# Side-chain requirements of a nanobody designed against an excisionase family protein

The target is a bacterial excisionase family DNA binding protein.

Target sequence: MKLLTVQDVADAMKVSEKTVRRLIKRGDLAAYKVGERGQLRVKECDLEGYLEAQRVEVGSTGEANAEGTESGE

Starting nanobody, numbered sequentially along the chain: QLQLVESGGGLVQAGGSLRLSCTASGSADNMGWFRQGPGKEREFVAVILSAIDLAYYVDSVKGRFTISRDNAKNTLYLQMNSLKSEDTAVYYCAAIENMLKGEPDYWGKGTRVTVSS

This is the structural model for those sequences.
């Protein structure tokens, strides 16, 4: 299990740390508090899952087909 | 302005293998492959995030395709094994500057892959 800091995630996604913290606060990206200061860590597998879900939203034909309400095909 | 040049496309029989290459004119940390089949929309295939060495794939190619990168050569690869007729498409190399933007910033011209039965 590989743990990433908020900075690691921001660097990988090419976004600000503020943006990463917003994703965590909304619950879109799972994170864990560690240590006395509550430093945030993100599991690499959780980042992967988030990015895979984001790809579906950005115009994957699979999701669009499901939303096409193909009742009575 | 980043330029991406794909190579390695061609005609291959179902069950066969093919390796695509993409050479970038400069440094790009997040690169991937997209494809557009006949009469279909362009779809995501695979991406690699070089800063943390993370790769992920569309479900239909998991276990069959492998994305990799030679950082020293600014070259992205896609190893395609167990090819199916459904994999027939123009494959595009892409670079992504912002993963939340949801679409790549730079595209190659594409390389054609045809899988015959």
């Amino acid at each position: 299990m590989k743990l990433l800091t908020v900075q690691d995630v921001a660097d990988a996604m090419k976004v600000s740390e503020k943006t990463v913290r917003r994703l965590i606060k909304r619950g879109d990206l799972a994170a864990y508090k560690v240590g006395e200061r509550g430093q945030l860590r993100v599991k690499e597998c959780d980042l992967e899952g988030y990015l895979e879900a984001q790809r579906v939203e950005v115009g994957s034909t699979g999701e669009a087909n499901a939303e096409g309400t193909e009742s009575g095909e | 302005q980043l330029q991406l040049v794909e190579s390695g496309g061609g005609l291959v029989q179902a069950g066969g293998s093919l390796r695509l290459s993409c050479t970038a004119s400069g440094s790009a940390d997040n690169m991937g492959w997209f494809r557009q089949g006949p009469g279909k929309e362009r779809e995501f295939v695979a991406v690699i995030l070089s800063a943390i060495d993370l790769a992920y794939y569309v479900d239909s190619v998991k276990g069959r395709f492998t994305i990799s990168r030679d950082n020293a050569k600014n070259t992205l690869y896609l190893q395609m094994n167990s090819l199916k007729s459904e994999d027939t498409a123009v494959y595009y190399c892409a670079a992504i500057e912002n993963m939340l933007k949801g679409e790549p910033d730079y595209w190659g011209k594409g390389t054609r892959v045809t899988v015959s039965s």

All structures and binding outcomes described here are computational predictions rather than measurements.

## 1. K101R

The starting design is the first reference, and its Lys101 has no stable target contact. Following K101R, predicted binding is essentially unaltered, and the mutation is not retained. The pose shifts, but Arg101 only grazes target Val58.

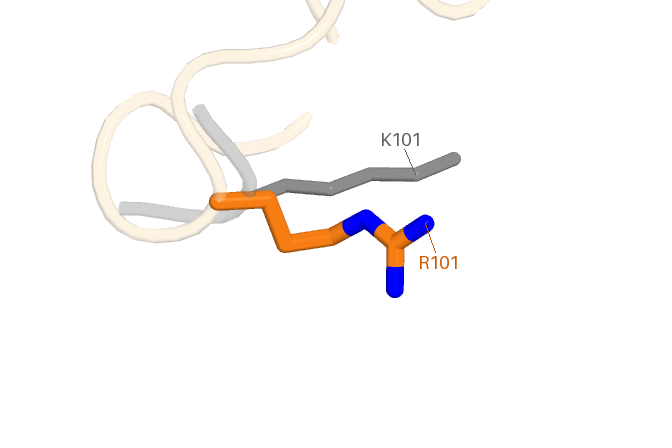
K101R, with the old binder superimposed on the new pose and no target residue close enough to draw; close-ups show old side chains in gray, new ones in orange and target residues in blue. Each close-up shows one of several predicted models, with close polar atoms joined by dashes; the text follows the consensus of the predictions, so the two can differ.

## 2. S50R+K101R

Neither Ser50 nor Lys101 of the binder steadily contacts the target. When both become arginine, predicted binding improves, and this variant becomes the reference. The pose shifts and Arg101 brushes target Val58, while Arg50 finds no stable partner. Since K101R alone is neutral, S50R presumably contributes, although the contacts do not explain how.

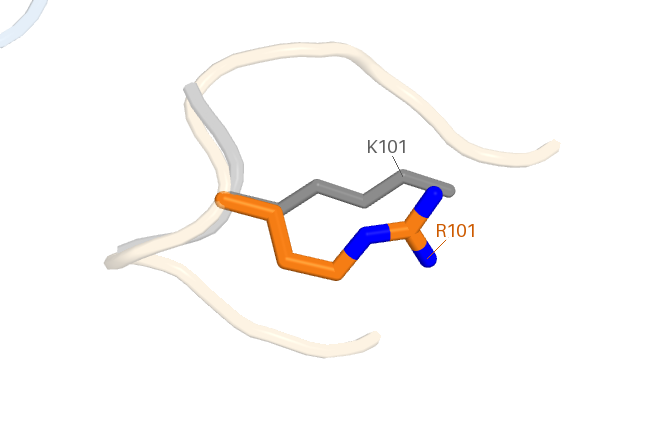
K101R within the double mutant, with the old binder superimposed on the new pose and no target residue within drawing range.

## 3. A51K

Binder Ala51 rests against target Asp11 and Ala12. In a word, the prediction for A51K is better, and the variant becomes the reference. Lys51 keeps only the Ala12 contact. In the shifted pose, binder Leu49 gains target Ala12 and Leu51, binder Leu54 gains target Leu47, and binder Tyr56 loses target Glu48. The added hydrophobic packing may account for the improvement.

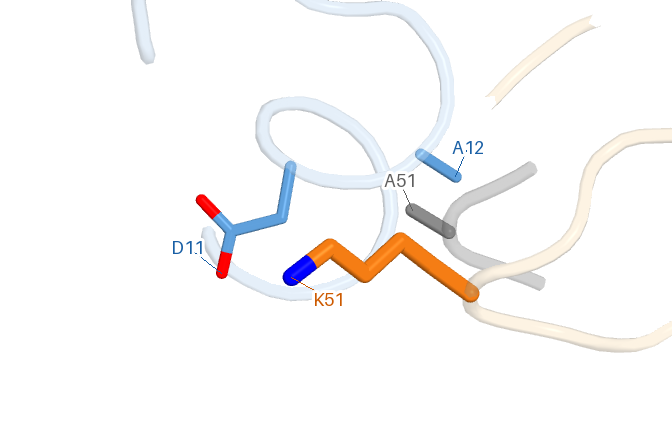
A51K beside target Asp11 and Ala12.

## 4. L54F+R101T

Binder Leu54 lies against Glu44, Leu47 and Glu48 of a target helix, while binder Arg101 now grazes target Arg55. Predicted binding after L54F+R101T deteriorates sharply, and the reference stands. Phe54 loses Leu47, and Thr101 has no stable contact. Binder Lys51 gains target Asp11 and binder Ile52 gains target Lys2 and Asp8, but binder Leu49 and Leu100 lose target Leu51 and Tyr50, respectively. Lost hydrophobic packing may be responsible, though this variant cannot separate the two mutations.

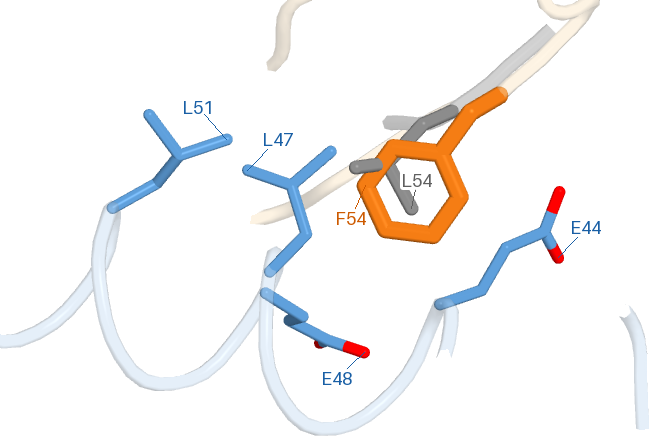
L54F beside target Glu44, Leu47, Glu48 and Leu51.

## 5. I52L

The binder is altered by I52L, at a residue touching target Leu4 and Ala12. Its modelled grip is thereby greatly loosened, and the reference is kept. No reliable pose emerges. Because leucine and isoleucine are isomers, the site probably discriminates by shape.

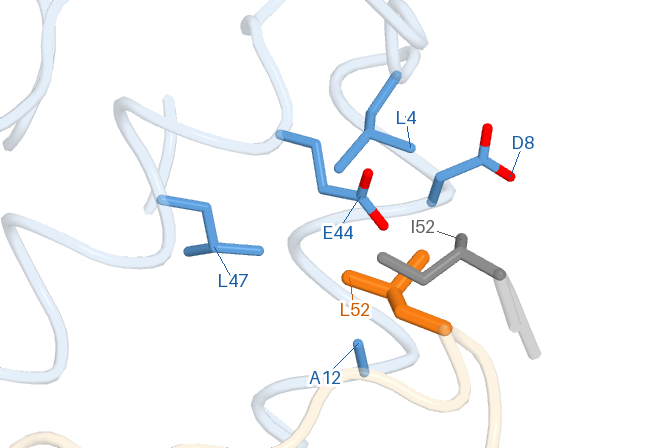
I52L among target Leu4, Asp8, Ala12, Glu44 and Leu47.

## 6. M99I

Binder Met99 packs against target Met13, and their backbones share a hydrogen bond. Following M99I, predicted binding is greatly reduced, so methionine stays. The binder cannot be placed with confidence; branching close to the backbone may disturb the hydrogen bond or the packing around it.

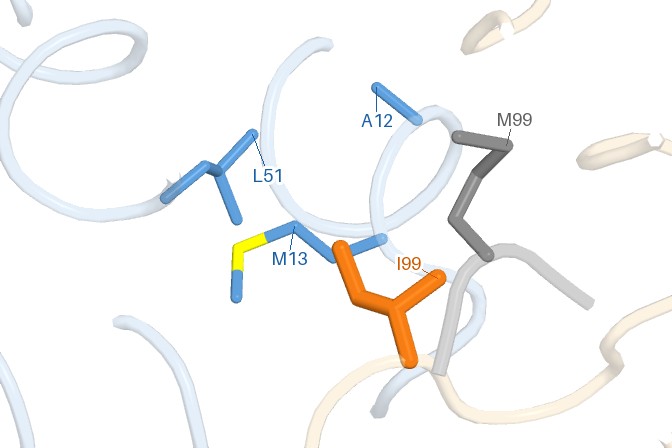
M99I near target Ala12, Met13 and Leu51.

## 7. L54F

Here L54F is examined alone, replacing the leucine that contacts target Glu44, Leu47 and Glu48. Predicted binding worsens greatly, leaving the reference unchanged. No dependable pose is found. Phenylalanine thus suffices for a large loss without R101T, perhaps because its ring fits poorly against the helix.

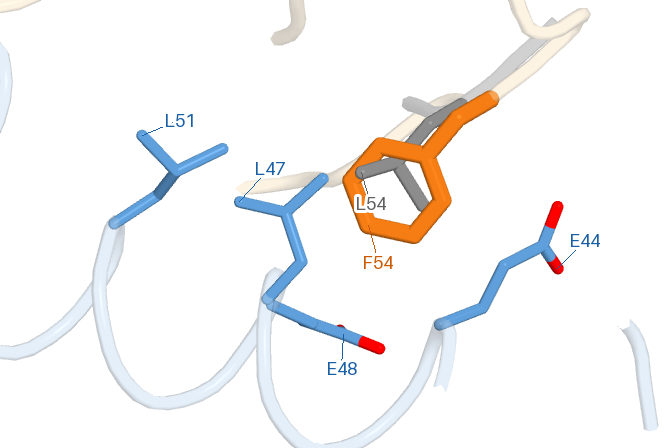
L54F alone, with target Glu44, Leu47, Glu48 and Leu51.

## 8. Y56N

Binder Tyr56 lies across target Leu51, Glu52 and Arg55. Put briefly, the prediction for Y56N is far worse, and tyrosine is kept. The complex has no well-defined arrangement, plausibly because a small amide cannot cover the surface that the aromatic ring does.

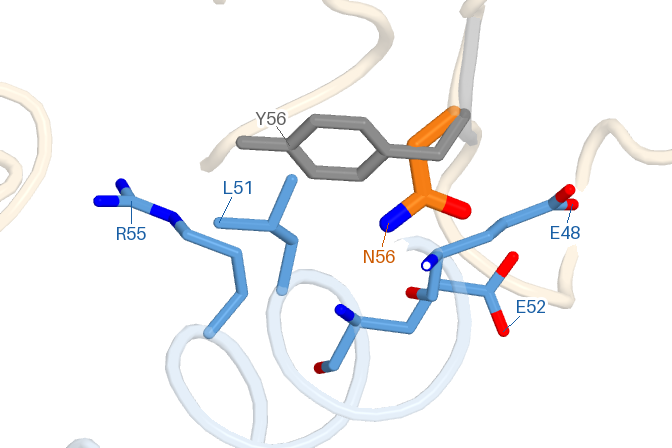
Y56N superimposed on the earlier pose, with target Glu48, Leu51, Glu52 and Arg55.

## 9. M99W

Tryptophan replaces binder Met99, the packing and backbone partner of target Met13. Computed binding after M99W deteriorates severely, and the variant is discarded. Its pose is uncertain. Together with M99I, this suggests that the site needs a slender, flexible chain and that hydrophobicity alone is insufficient.

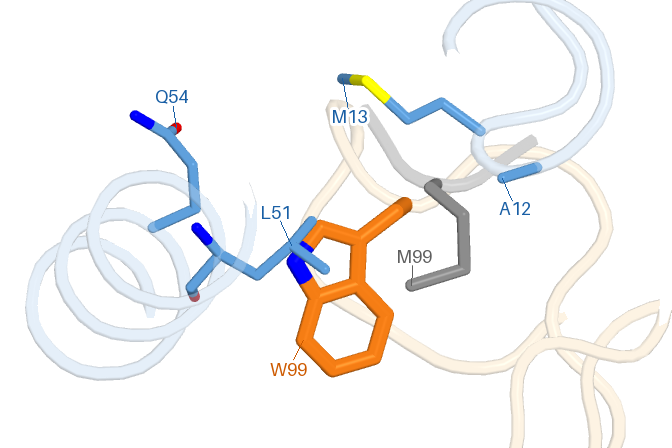
M99W near target Ala12, Met13, Leu51 and Gln54.

## 10. L49N

The binder is altered by L49N, where leucine touches target Ala12 and Leu51. Its predicted hold is much weakened, and the reference remains. No credible pose results. Asparagine approaches leucine in size, but its polar amide is probably ill suited to two nonpolar partners.

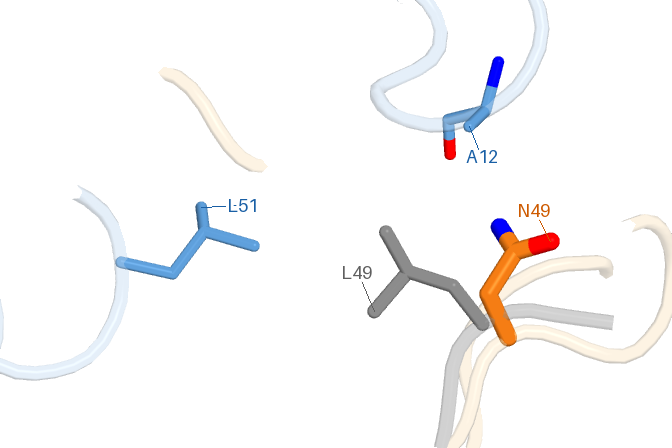
L49N superimposed on the earlier pose, with target Ala12 and Leu51.

## 11. N98D

Binder Asn98 only skims target Met13, Lys14, Val15 and Glu70. Following N98D, predicted binding falls steeply, so asparagine is retained. The binder has no reliable placement. Such light contacts do not readily explain the loss, although repulsion from Glu70 or the cost of partly burying a charge could contribute.

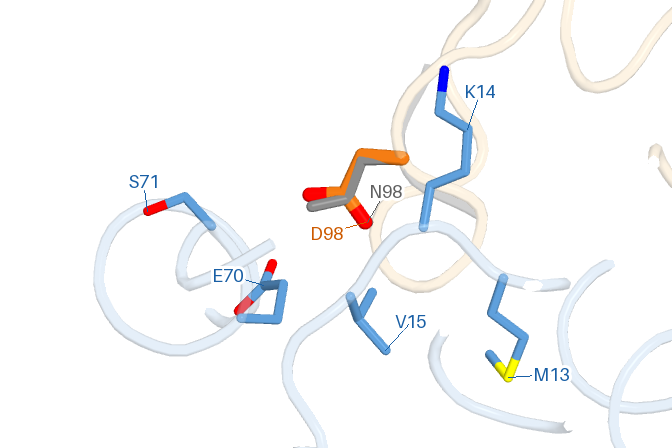
N98D superimposed on the earlier pose, with target Met13, Lys14, Val15, Glu70 and Ser71.

## 12. I52V+Y56F

Binder Ile52 contacts target Leu4 and Ala12, and binder Tyr56 contacts target Leu51, Glu52 and Arg55. With I52V+Y56F, predicted binding worsens greatly, and neither mutation is kept. The pose is unresolved. The cause could be the methyl group lost at position 52, the hydroxyl lost at position 56, or both.

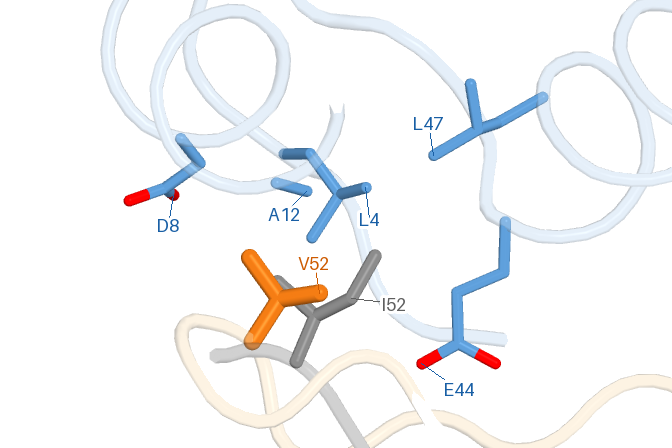
I52V among target Leu4, Asp8, Ala12, Glu44 and Leu47.

## 13. K51D

Binder Lys51 rests on target Ala12. In short, K51D is predicted to be far worse, and lysine stays. No trustworthy pose is obtained. Nearby target Asp11 may repel aspartate and favor lysine, which would fit the earlier gain over alanine, although Lys51 forms no modelled salt bridge.

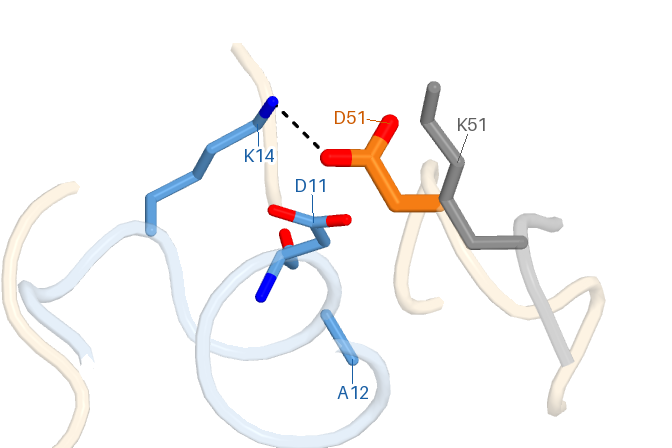
K51D beside target Asp11, Ala12 and Lys14.

## 14. L49V

Binder Leu49 spans target Ala12 and Leu51. Modelled binding after L49V deteriorates sharply, and the reference is unchanged. The variant cannot be confidently positioned. Valine is nonpolar but shorter, so this result and L49N suggest that both reach and hydrophobicity matter.

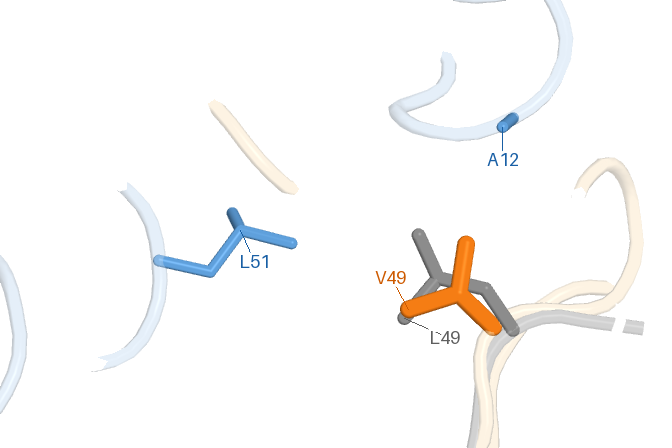
L49V superimposed on the earlier pose, with target Ala12 and Leu51.

## 15. K51A+R101K

Binder Lys51 touches target Ala12, and binder Arg101 brushes target Arg55. K51A+R101K restores both starting residues, leaving only S50R. The predicted grip is thereby greatly loosened, and the reference stands. Ala51 contacts target Asp11 and Ala12, while Lys101 has no steady partner.

The pose shifts: binder Tyr56 and Met99 regain target Glu48 and Leu51, respectively, but binder Leu49 loses both partners and binder Leu54 loses target Leu47. This reverses the changes seen with A51K, suggesting that Lys51 supports the leucine packing, though R101K may share in the loss.

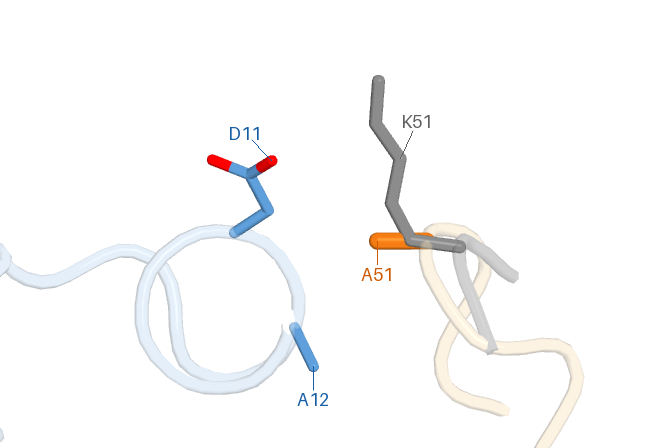
K51A beside target Asp11 and Ala12.

## 16. G102R

Binder Gly102 makes glancing contact with target Arg55. Following G102R, predicted binding is enhanced, and the variant becomes the reference. Arg102 still grazes Arg55 and also reaches target loop residues Thr61, Gly62 and Ala64. The long polar side chain may extend the interface edge, but contacts this faint offer only a tentative explanation.

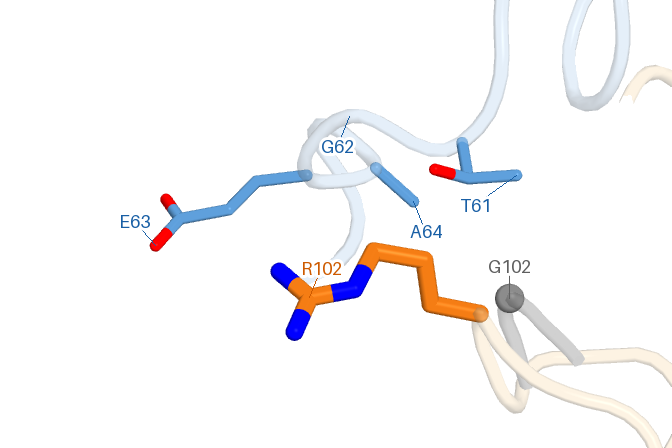
G102R near target Thr61, Gly62, Glu63 and Ala64.

## 17. L100D

Binder Leu100 sits among target Met13, Val15, Leu23 and Tyr50. As a consequence of L100D, predicted binding worsens, and leucine is retained. Asp100 instead forms a salt bridge with target Arg22, and binder Asp29 gains packing against target Lys14. These additions apparently fail to repay the loss of the hydrophobic cluster.

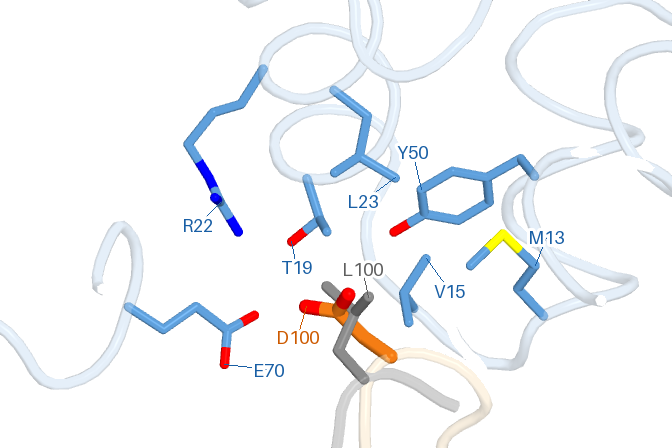
L100D among target Met13, Val15, Thr19, Arg22, Leu23, Tyr50 and Glu70.

## The resulting design and what the target favors

The best design is variant 16, carrying S50R+A51K+K101R+G102R. It is predicted to bind far better than the starting nanobody, and its interface is modelled with confidence.

Final sequence: QLQLVESGGGLVQAGGSLRLSCTASGSADNMGWFRQGPGKEREFVAVILRKIDLAYYVDSVKGRFTISRDNAKNTLYLQMNSLKSEDTAVYYCAAIENMLRREPDYWGKGTRVTVSS

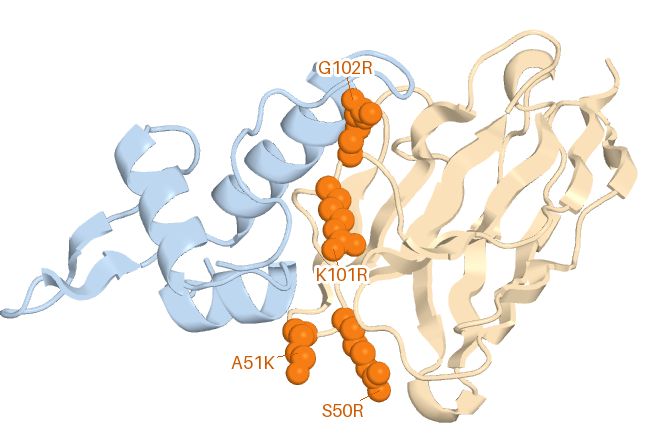
The final complex, with the target in pale blue, the binder in pale orange and side chains that differ from the start as orange spheres.

The predictions favor a closely fitted, largely hydrophobic core. Binder Leu49 bridges target Ala12 and Leu51, and the β-branched binder Ile52 meets target Leu4 and Ala12. Binder Leu54 and the aromatic Tyr56 follow the target helix from Glu44 to Arg55. The flexible binder Met99 pairs backbones with target Met13, while binder Leu100 occupies the patch formed by target Met13, Val15, Leu23 and Tyr50.

Other modelled contacts remain untested by mutation: salt bridges from binder Asp29 and Lys62 to target Lys14 and Glu52, respectively, a hydrogen bond from binder Asn30 to the target Ala12 backbone, and binder Phe44 against target Arg55.

Around the core, the predictions favor long, positively charged side chains: lysine at binder position 51, arginine at 102, and arginines at 50 and 101 taken together. They disfavor aspartate at 51, 98 or 100, aromatic bulk at 54 or 99, asparagine at 49 or 56, and even conservative changes of length or branching at 49, 52 or 99.